Substitutions in a minibinder against an Rv3235 family protein

The starting design was a 63-residue minibinder with three helices, modelled against an Rv3235 family protein from an unclassified Rathayibacter. The target sequence may represent one domain of that protein.

Target: MITDEVYHHLQKRVVPAARARSLRKRTAQRVPFTVGRVIVTEPRDGVVEGVVLVHHRARSRAVAIRLEGTDARWRATAINVL

Starting design: SELEEALRKFQRAVKKLRESPPNSETAVEVLELAAEFIRVLSEEGETEEAVVKKISAVLLKLS

In silico complex, binder last:
């Protein structure tokens, strides 16, 4: 039951156009990660895999997502940072 | 905002995949929109851990 955190976070992020002079937060010293290569494959019928390469400072990691489908529905069977 | 739109597109694709017969094109679309949502979250300064939690929350709608 991890369903509402994104919506709650979005509702709290108010940046009015007239007061949007500070797009740079007080966390300006944080280096955000960046998205590099995105690789999506279908290794076999009913399996779709995605790898989103992310770079943070001098480190590269992958967000790996695996979806498996049967006749009735799809499921996310893996969501990992590698 | 760009974040709200990226989330909306991702959620819409997940709903489409859940409500349709199995369709690998839609599953690929879900993953591509997840990647776009990840990119936008990174530009907002989210941590990797927070990003994974947010992606997982949307993908749990498949089950």
């Amino acid at each position: 039951m991890i369903t509402d955190e994104v919506y709650h976070h979005l509702q709290k992020r108010v940046v009015p156009a007239a007061r949007a002079r500070s797009l740079r937060k007080r966390t300006a010293q944080r280096v955000p990660f960046t998205v590099g290569r995105v690789i999506v494959t279908e290794p076999r019928d009913g399996v779709v895999e995605g790898v989103v390469l992310v770079h943070h400072r001098a480190r590269s990691r992958a967000v790996a997502i695996r979806l498996e489908g049967t006749d009735a529905r799809w499921r996310a069977t893996a969501i990992n940072v590698l | 905002s760009e974040l709200e739109e990226a989330l909306r597109k991702f959620q819409r694709a997940v709903k489409k995949l859940r409500e349709s017969p199995p369709n690998s094109e839609t599953a690929v679309e879900v993953l591509e929109l997840a990647a776009e949502f990840i990119r936008v979250l990174s530009e907002e300064g989210e941590t990797e851990e927070a990003v994974v939690k947010k992606i997982s929350a949307v993908l749990l709608k498949l089950s």

All structures and binding effects described here were predicted by computation, with no input from experimental measurement.

The binder lay mainly across the target's β-strands, with helix 2 running along a row of nonpolar side chains. At one end, binder L17, P22 and A27 gathered around target W74, and binder S24 hydrogen-bonded to target E42. In the middle, binder V28, V30, L31 and A35 covered a patch formed by target V38, V40, V48, I65 and L67. At the other end, binder I38, S42, E48 and V51 met target F33, and binder E48 formed a salt bridge with target R61. Helix 3 also reached target I79 through L59 and target R75 through L62.

Each candidate carried one substitution and was compared with the reference, the best design up to that point. Substitutions always refer to the binder.

Candidate 1. P21G replaced a proline in the loop between helices 1 and 2 that had no steady contact with the target. Computed binding was essentially unchanged, and the starting design remained the reference. The backbone of G21 made a hydrogen bond to target W74. Glycine frees a backbone that proline restrains, so the added flexibility may have offset whatever the new bond was worth.

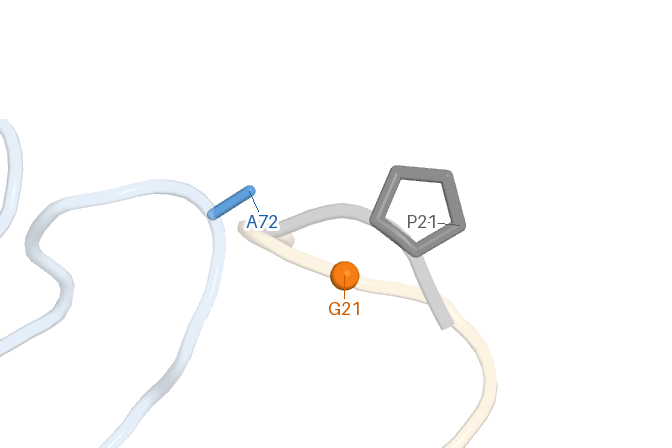
P21G near target A72, with the old side chain in gray, the new one in orange and target residues in blue. Only one of the repeated predictions is pictured each time, with dashes for its possible hydrogen bonds; the discussion ignores those that don't recur across predictions.

Candidate 2. G45Y put an aromatic ring in the loop between helices 2 and 3, where the glycine had made no lasting target contact. The result was a predicted loss, and the substitution was dropped. Y45 found no stable partner either. Elsewhere, binder V52 gained contact with target V81, while binder I38 lost target F33. The turn may have depended on a backbone shape that is easier for glycine, so that tyrosine disturbed the neighboring helices.

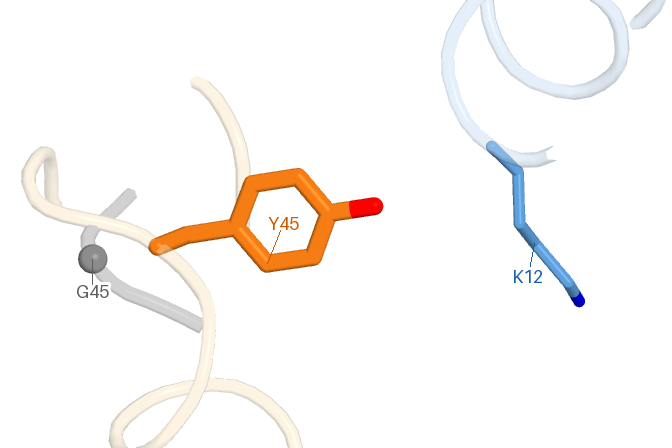
G45Y, shown with target K12.

Candidate 3. K54W exchanged a helix 3 lysine, which had no consistent contact with the target, for tryptophan. The calculation was indifferent to it, so the reference stood. W54 rested against target L10, away from the main strand surface. A new hydrophobic contact at this peripheral site was evidently not enough to improve the prediction.

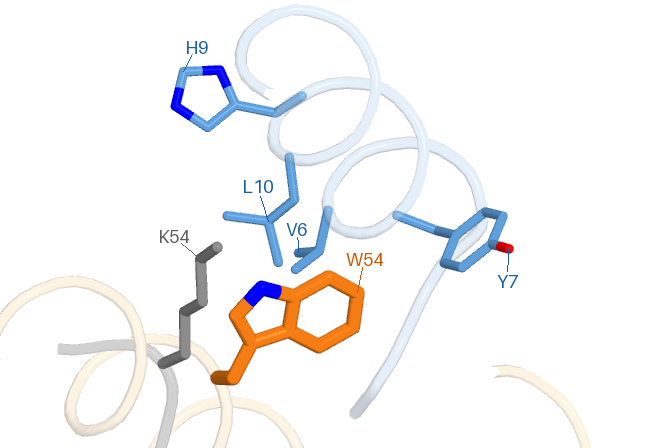
K54W, shown with target V6, Y7, H9 and L10.

Candidate 4. E48K reversed the charge of the helix 3 glutamate that lay against target F33 and paired with target R61. Computed binding fell sharply, and the candidate was set aside. The complex could not be modelled with confidence, so no new contacts could be assigned. A plausible cause was repulsion between the lysine and target R61, although this did not establish that the position needed a negative charge.

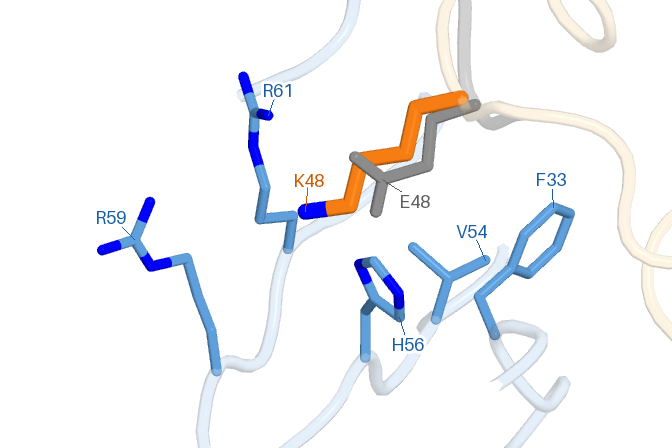
E48K laid onto the earlier design's pose, with target F33, V54, H56, R59 and R61.

Candidate 5. S42G removed the side chain of a helix 2 serine that touched target F33 and hydrogen-bonded to its backbone. This brought a large predicted gain, and the candidate became the reference. G42 only grazed target P32 and F33. Binder E48 changed partners as well, giving up its salt bridge with target R61 to lie against target V54 and hydrogen-bond to target H56. Removing the serine may have relieved crowding beside the target's F33 loop and let this end of the binder settle better. The design improved despite losing polar interactions that had looked useful.

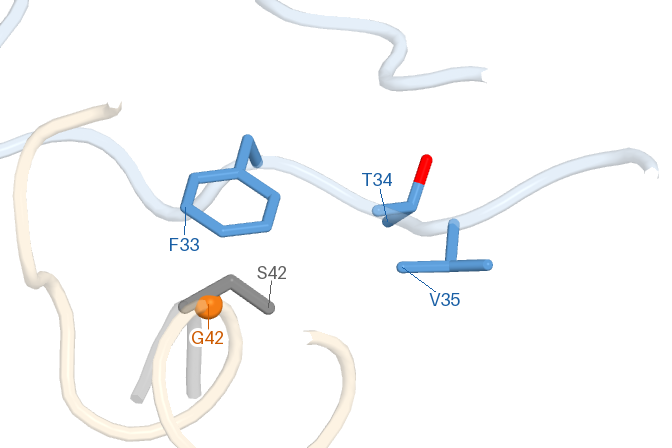
S42G, shown with target F33, T34 and V35.

Candidate 6. A27I enlarged a helix 2 alanine that sat against target V48 and W74. The calculation strongly disfavored it, and the S42G design stayed the reference. I27 touched the same residues, but the binder shifted on the target. Binder S24 lost its hydrogen bond to target E42, and binder V28 came away from target V40 and V48. Binder A35 reached target V52 and the salt bridge from binder E48 to target R61 returned, without making up the difference. The space seemed to fit a methyl group, with anything as bulky as isoleucine wedging the start of helix 2 out of place.

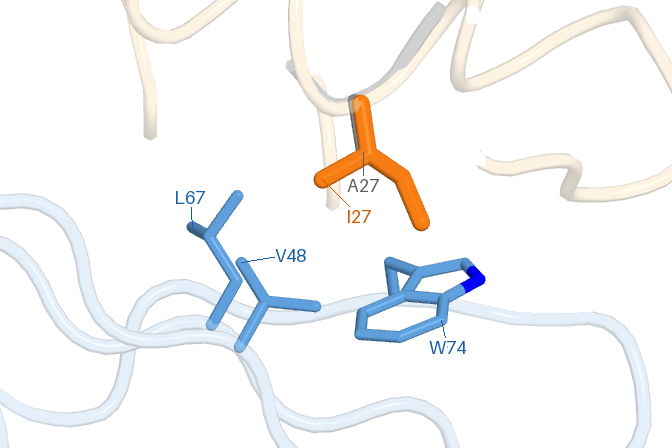
A27I with the old binder laid onto the new pose, showing target V48, L67 and W74.

Candidate 7. N23D added a negative charge in the loop just before helix 2, where the asparagine only brushed target W74. It was predicted to be harmless but offered no advantage, and was not kept. D23 made the same marginal contact. With a nearly identical shape and little involvement in the interface, the aspartate probably had little to disturb.

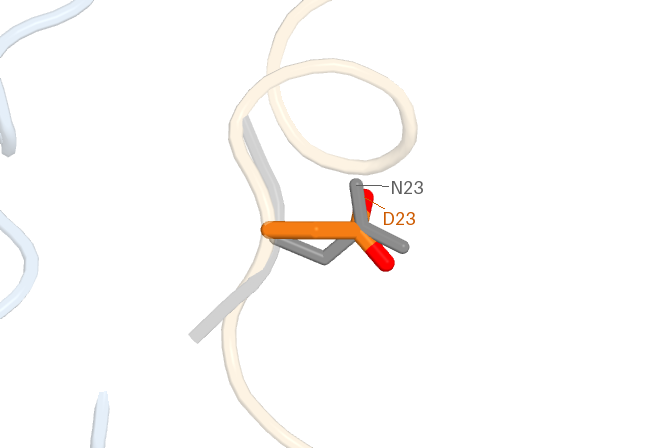
Close-up of N23D, with no target residue near enough to be drawn.

Candidate 8. R39Y replaced a helix 2 arginine that leaned on target V35. A large predicted loss followed, leaving the reference as it was. Y39 still touched target V35, and the contacts did not explain the drop. Arginine's flexible chain or its charge may have mattered, but this candidate could not distinguish the two.

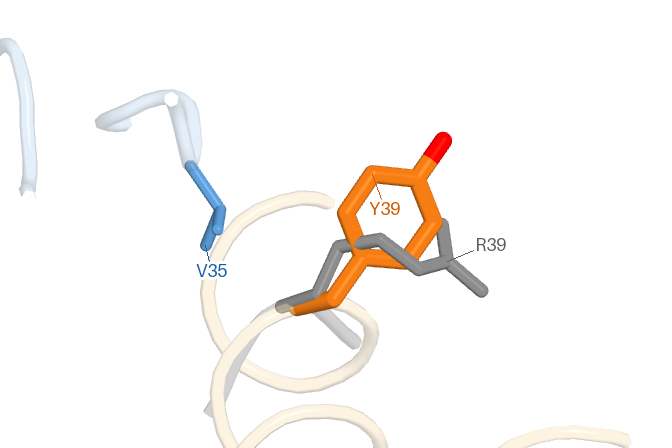
R39Y, shown with target V35.

Candidate 9. L17I swapped the helix 1 leucine that lay against target W74 for its isomer. Computed binding went down, and leucine was retained. I17 still met target W74, and binder P22 picked up target G69, but binder V28 lost target V48. Isoleucine branches closer to the backbone than leucine does, and that difference in shape may have nudged the adjacent start of helix 2.

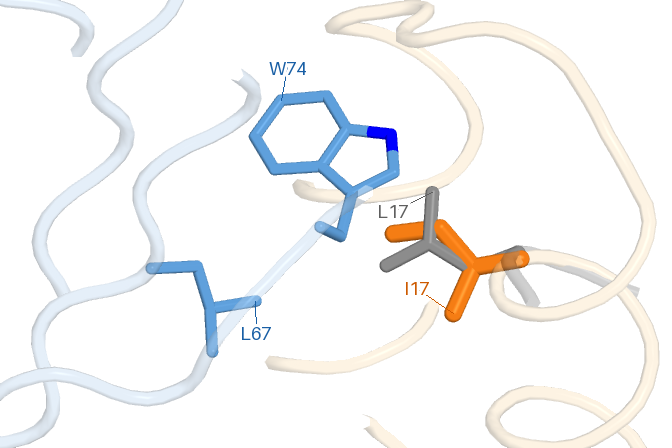
L17I, shown with target L67 and W74.

Candidate 10. L17E placed a carboxylate at the same position, again in place of the leucine touching target W74. It was predicted to be very harmful and was discarded. E17 kept contact with target W74 and hydrogen-bonded to it. However, binder V28 lost target V48, binder V30 lost target L67, and binder E48 left target V54 and paired with target R61. Binder A35 gained target V52. A charged group beside this nonpolar patch would be costly to strip of water, probably more than a hydrogen bond could repay. Taken with L17I, the result suggested that both the shape and the nonpolar character of leucine mattered.

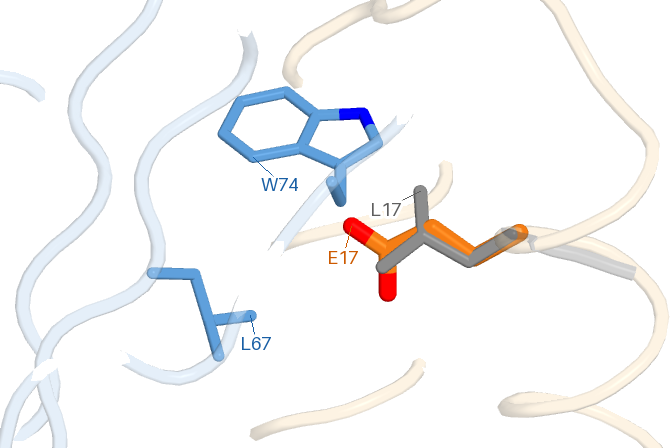
L17E with the old binder laid onto the new pose, showing target L67 and W74.

Candidate 11. E32A shortened a helix 2 glutamate that made only glancing contact with target V40. There was no appreciable predicted gain or loss, and the reference was unchanged. A32 had no steady target contact. The glutamate appeared to contribute little at the rim of the interface, and alanine suits a helix well.

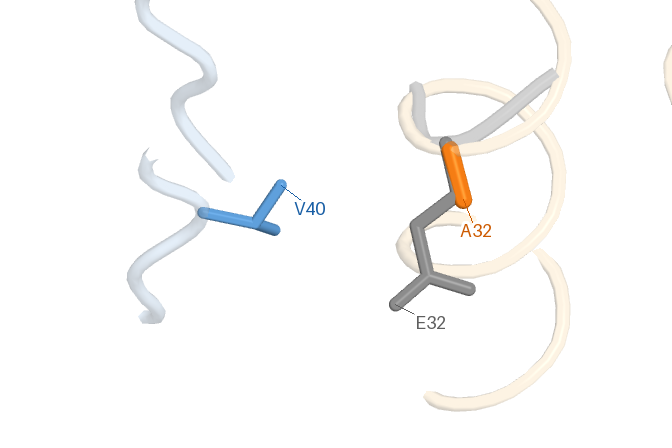
E32A, shown with target V40.

Candidate 12. E48G deleted the glutamate side chain that, in the current reference, touched target V54 and hydrogen-bonded to target H56. Computed binding dropped steeply, so the substitution was not adopted. G48 held no contact with the target, and farther along the interface binder V28 lost target V48. The site probably needed a side chain to fill it, and glycine may also have loosened the beginning of helix 3.

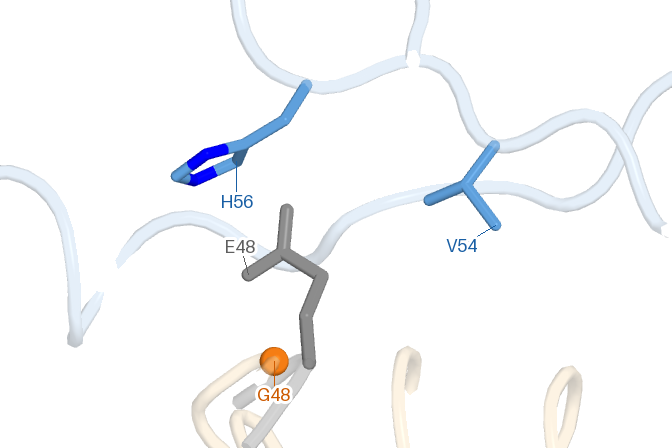
E48G, shown with target V54 and H56.

Candidate 13. T47S removed a methyl group from the loop threonine just before helix 3, which lightly touched target F33. The predicted effect was neutral, and threonine stayed. S47 grazed target F33 in the same way. Both residues carry a hydroxyl and commonly cap the start of a helix, so the methyl was probably dispensable.

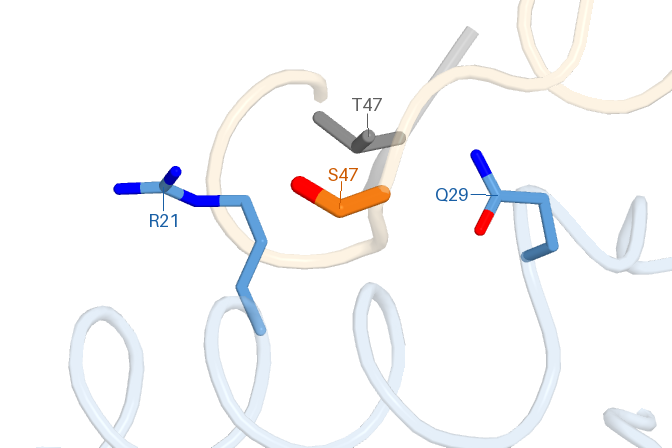
T47S, shown with target R21 and Q29.

Candidate 14. E48L put a nonpolar side chain in place of the glutamate that contacted target V54 and H56. The calculation favored it, and the design carrying S42G+E48L became the reference. L48 nestled among target F33, V54, R61 and V81, without the hydrogen bond to target H56. Despite the nearby arginine, this site was largely hydrophobic, and leucine could fill it without burying a charge. That reading fitted the earlier candidates too: glycine left the site empty, while lysine brought a positive charge close to target R61.

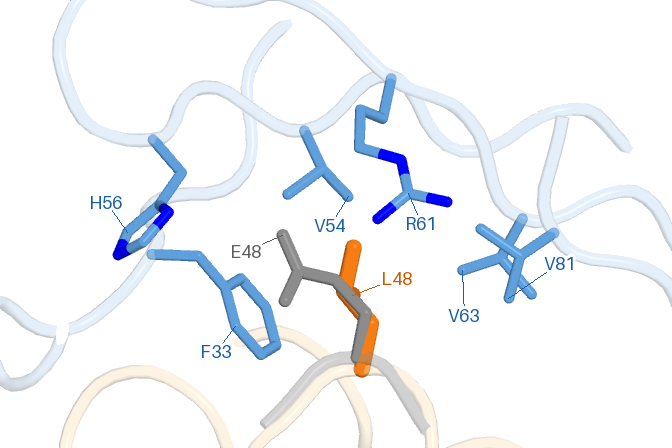
E48L, shown with target F33, V54, H56, R61, V63 and V81.

Candidate 15. L31I altered the central leucine of helix 2, which touched target V40, V48, E49, I65 and L67. Computed binding stayed about level, and the reference kept its leucine. I31 retained target V40, I65 and L67 and met target G50 in place of V48 and E49. Binder A35 gained target V52, while binder L48 lost target V81. This broad patch seemed able to accommodate either branching pattern, unlike the site around binder position 17.

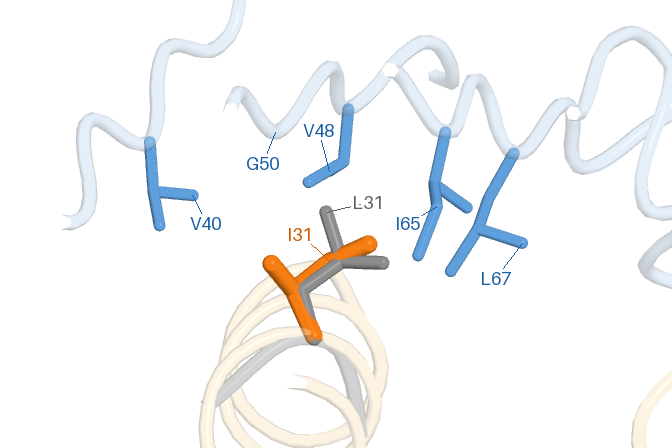
L31I with the old binder laid onto the new pose, showing target V40, V48, G50, I65 and L67.

Candidate 16. A27T introduced a small, branched, polar side chain where alanine sat against target V48 and W74. It gave a predicted loss and was not carried forward. T27 kept both contacts, but the hydrogen bond from binder S24 to target E42 disappeared, as did the contacts of binder V28 with target V40 and binder V30 with target L67. New contacts from binder L31 to target G50 and binder A35 to target V52 did not compensate. As with isoleucine, the extra bulk near the backbone probably displaced the start of helix 2, and the hydroxyl was a poor match for the nonpolar surroundings.

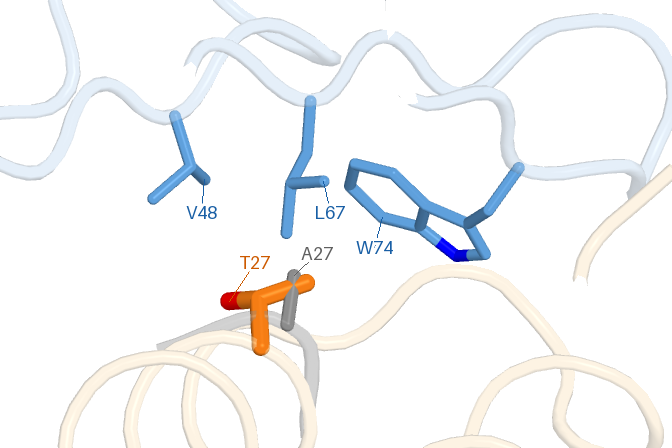
A27T, shown with target V48, L67 and W74.

The best design overall was candidate 14, carrying S42G+E48L. It showed a large predicted gain over the starting design, and its interface was modelled with confidence.

Final design: SELEEALRKFQRAVKKLRESPPNSETAVEVLELAAEFIRVLGEEGETLEAVVKKISAVLLKLS

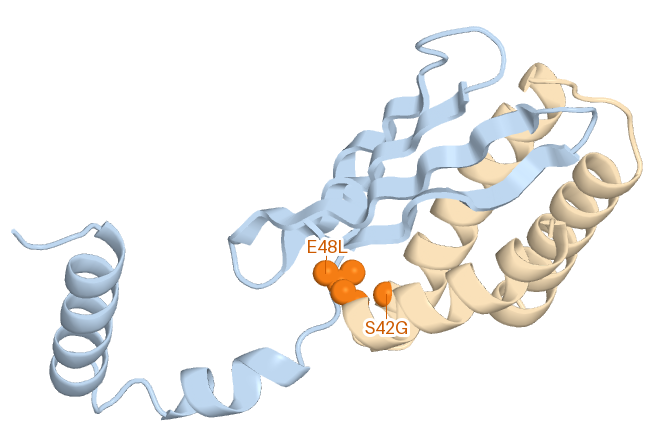
The whole final complex, with the target in pale blue, the binder in pale orange and the side chains that differ from the start as orange spheres.

Against this target, the predictions favored a close nonpolar fit along the strands. Around target W74, V48 and L67, they preferred leucine at binder position 17 and the small alanine at 27, an arrangement that kept binder V28 and V30 seated and binder S24 bonded to target E42. The central patch at target V40, I65 and L67 accepted leucine or isoleucine at binder position 31. At the target F33 end, the calculation favored glycine over serine at binder position 42 and leucine at 48, filling the site lined by target F33, V54, R61 and V81. Arginine was preferred to tyrosine at binder position 39, and glycine to tyrosine at 45. Binder P22, A35, I38, V51, L59 and L62 also contributed contacts but were not varied.

The changes to avoid, by these predictions, were branched bulk at binder position 27, a carboxylate or altered branching at 17, lysine or glycine at 48, and tyrosine at 39 or 45. The substitutions tried at peripheral positions 21, 23, 32, 47 and 54 made little difference. An added hydrogen bond or salt bridge was no guarantee of better computed binding, and both retained substitutions gave up a hydrogen bond for what appeared to be a better fit.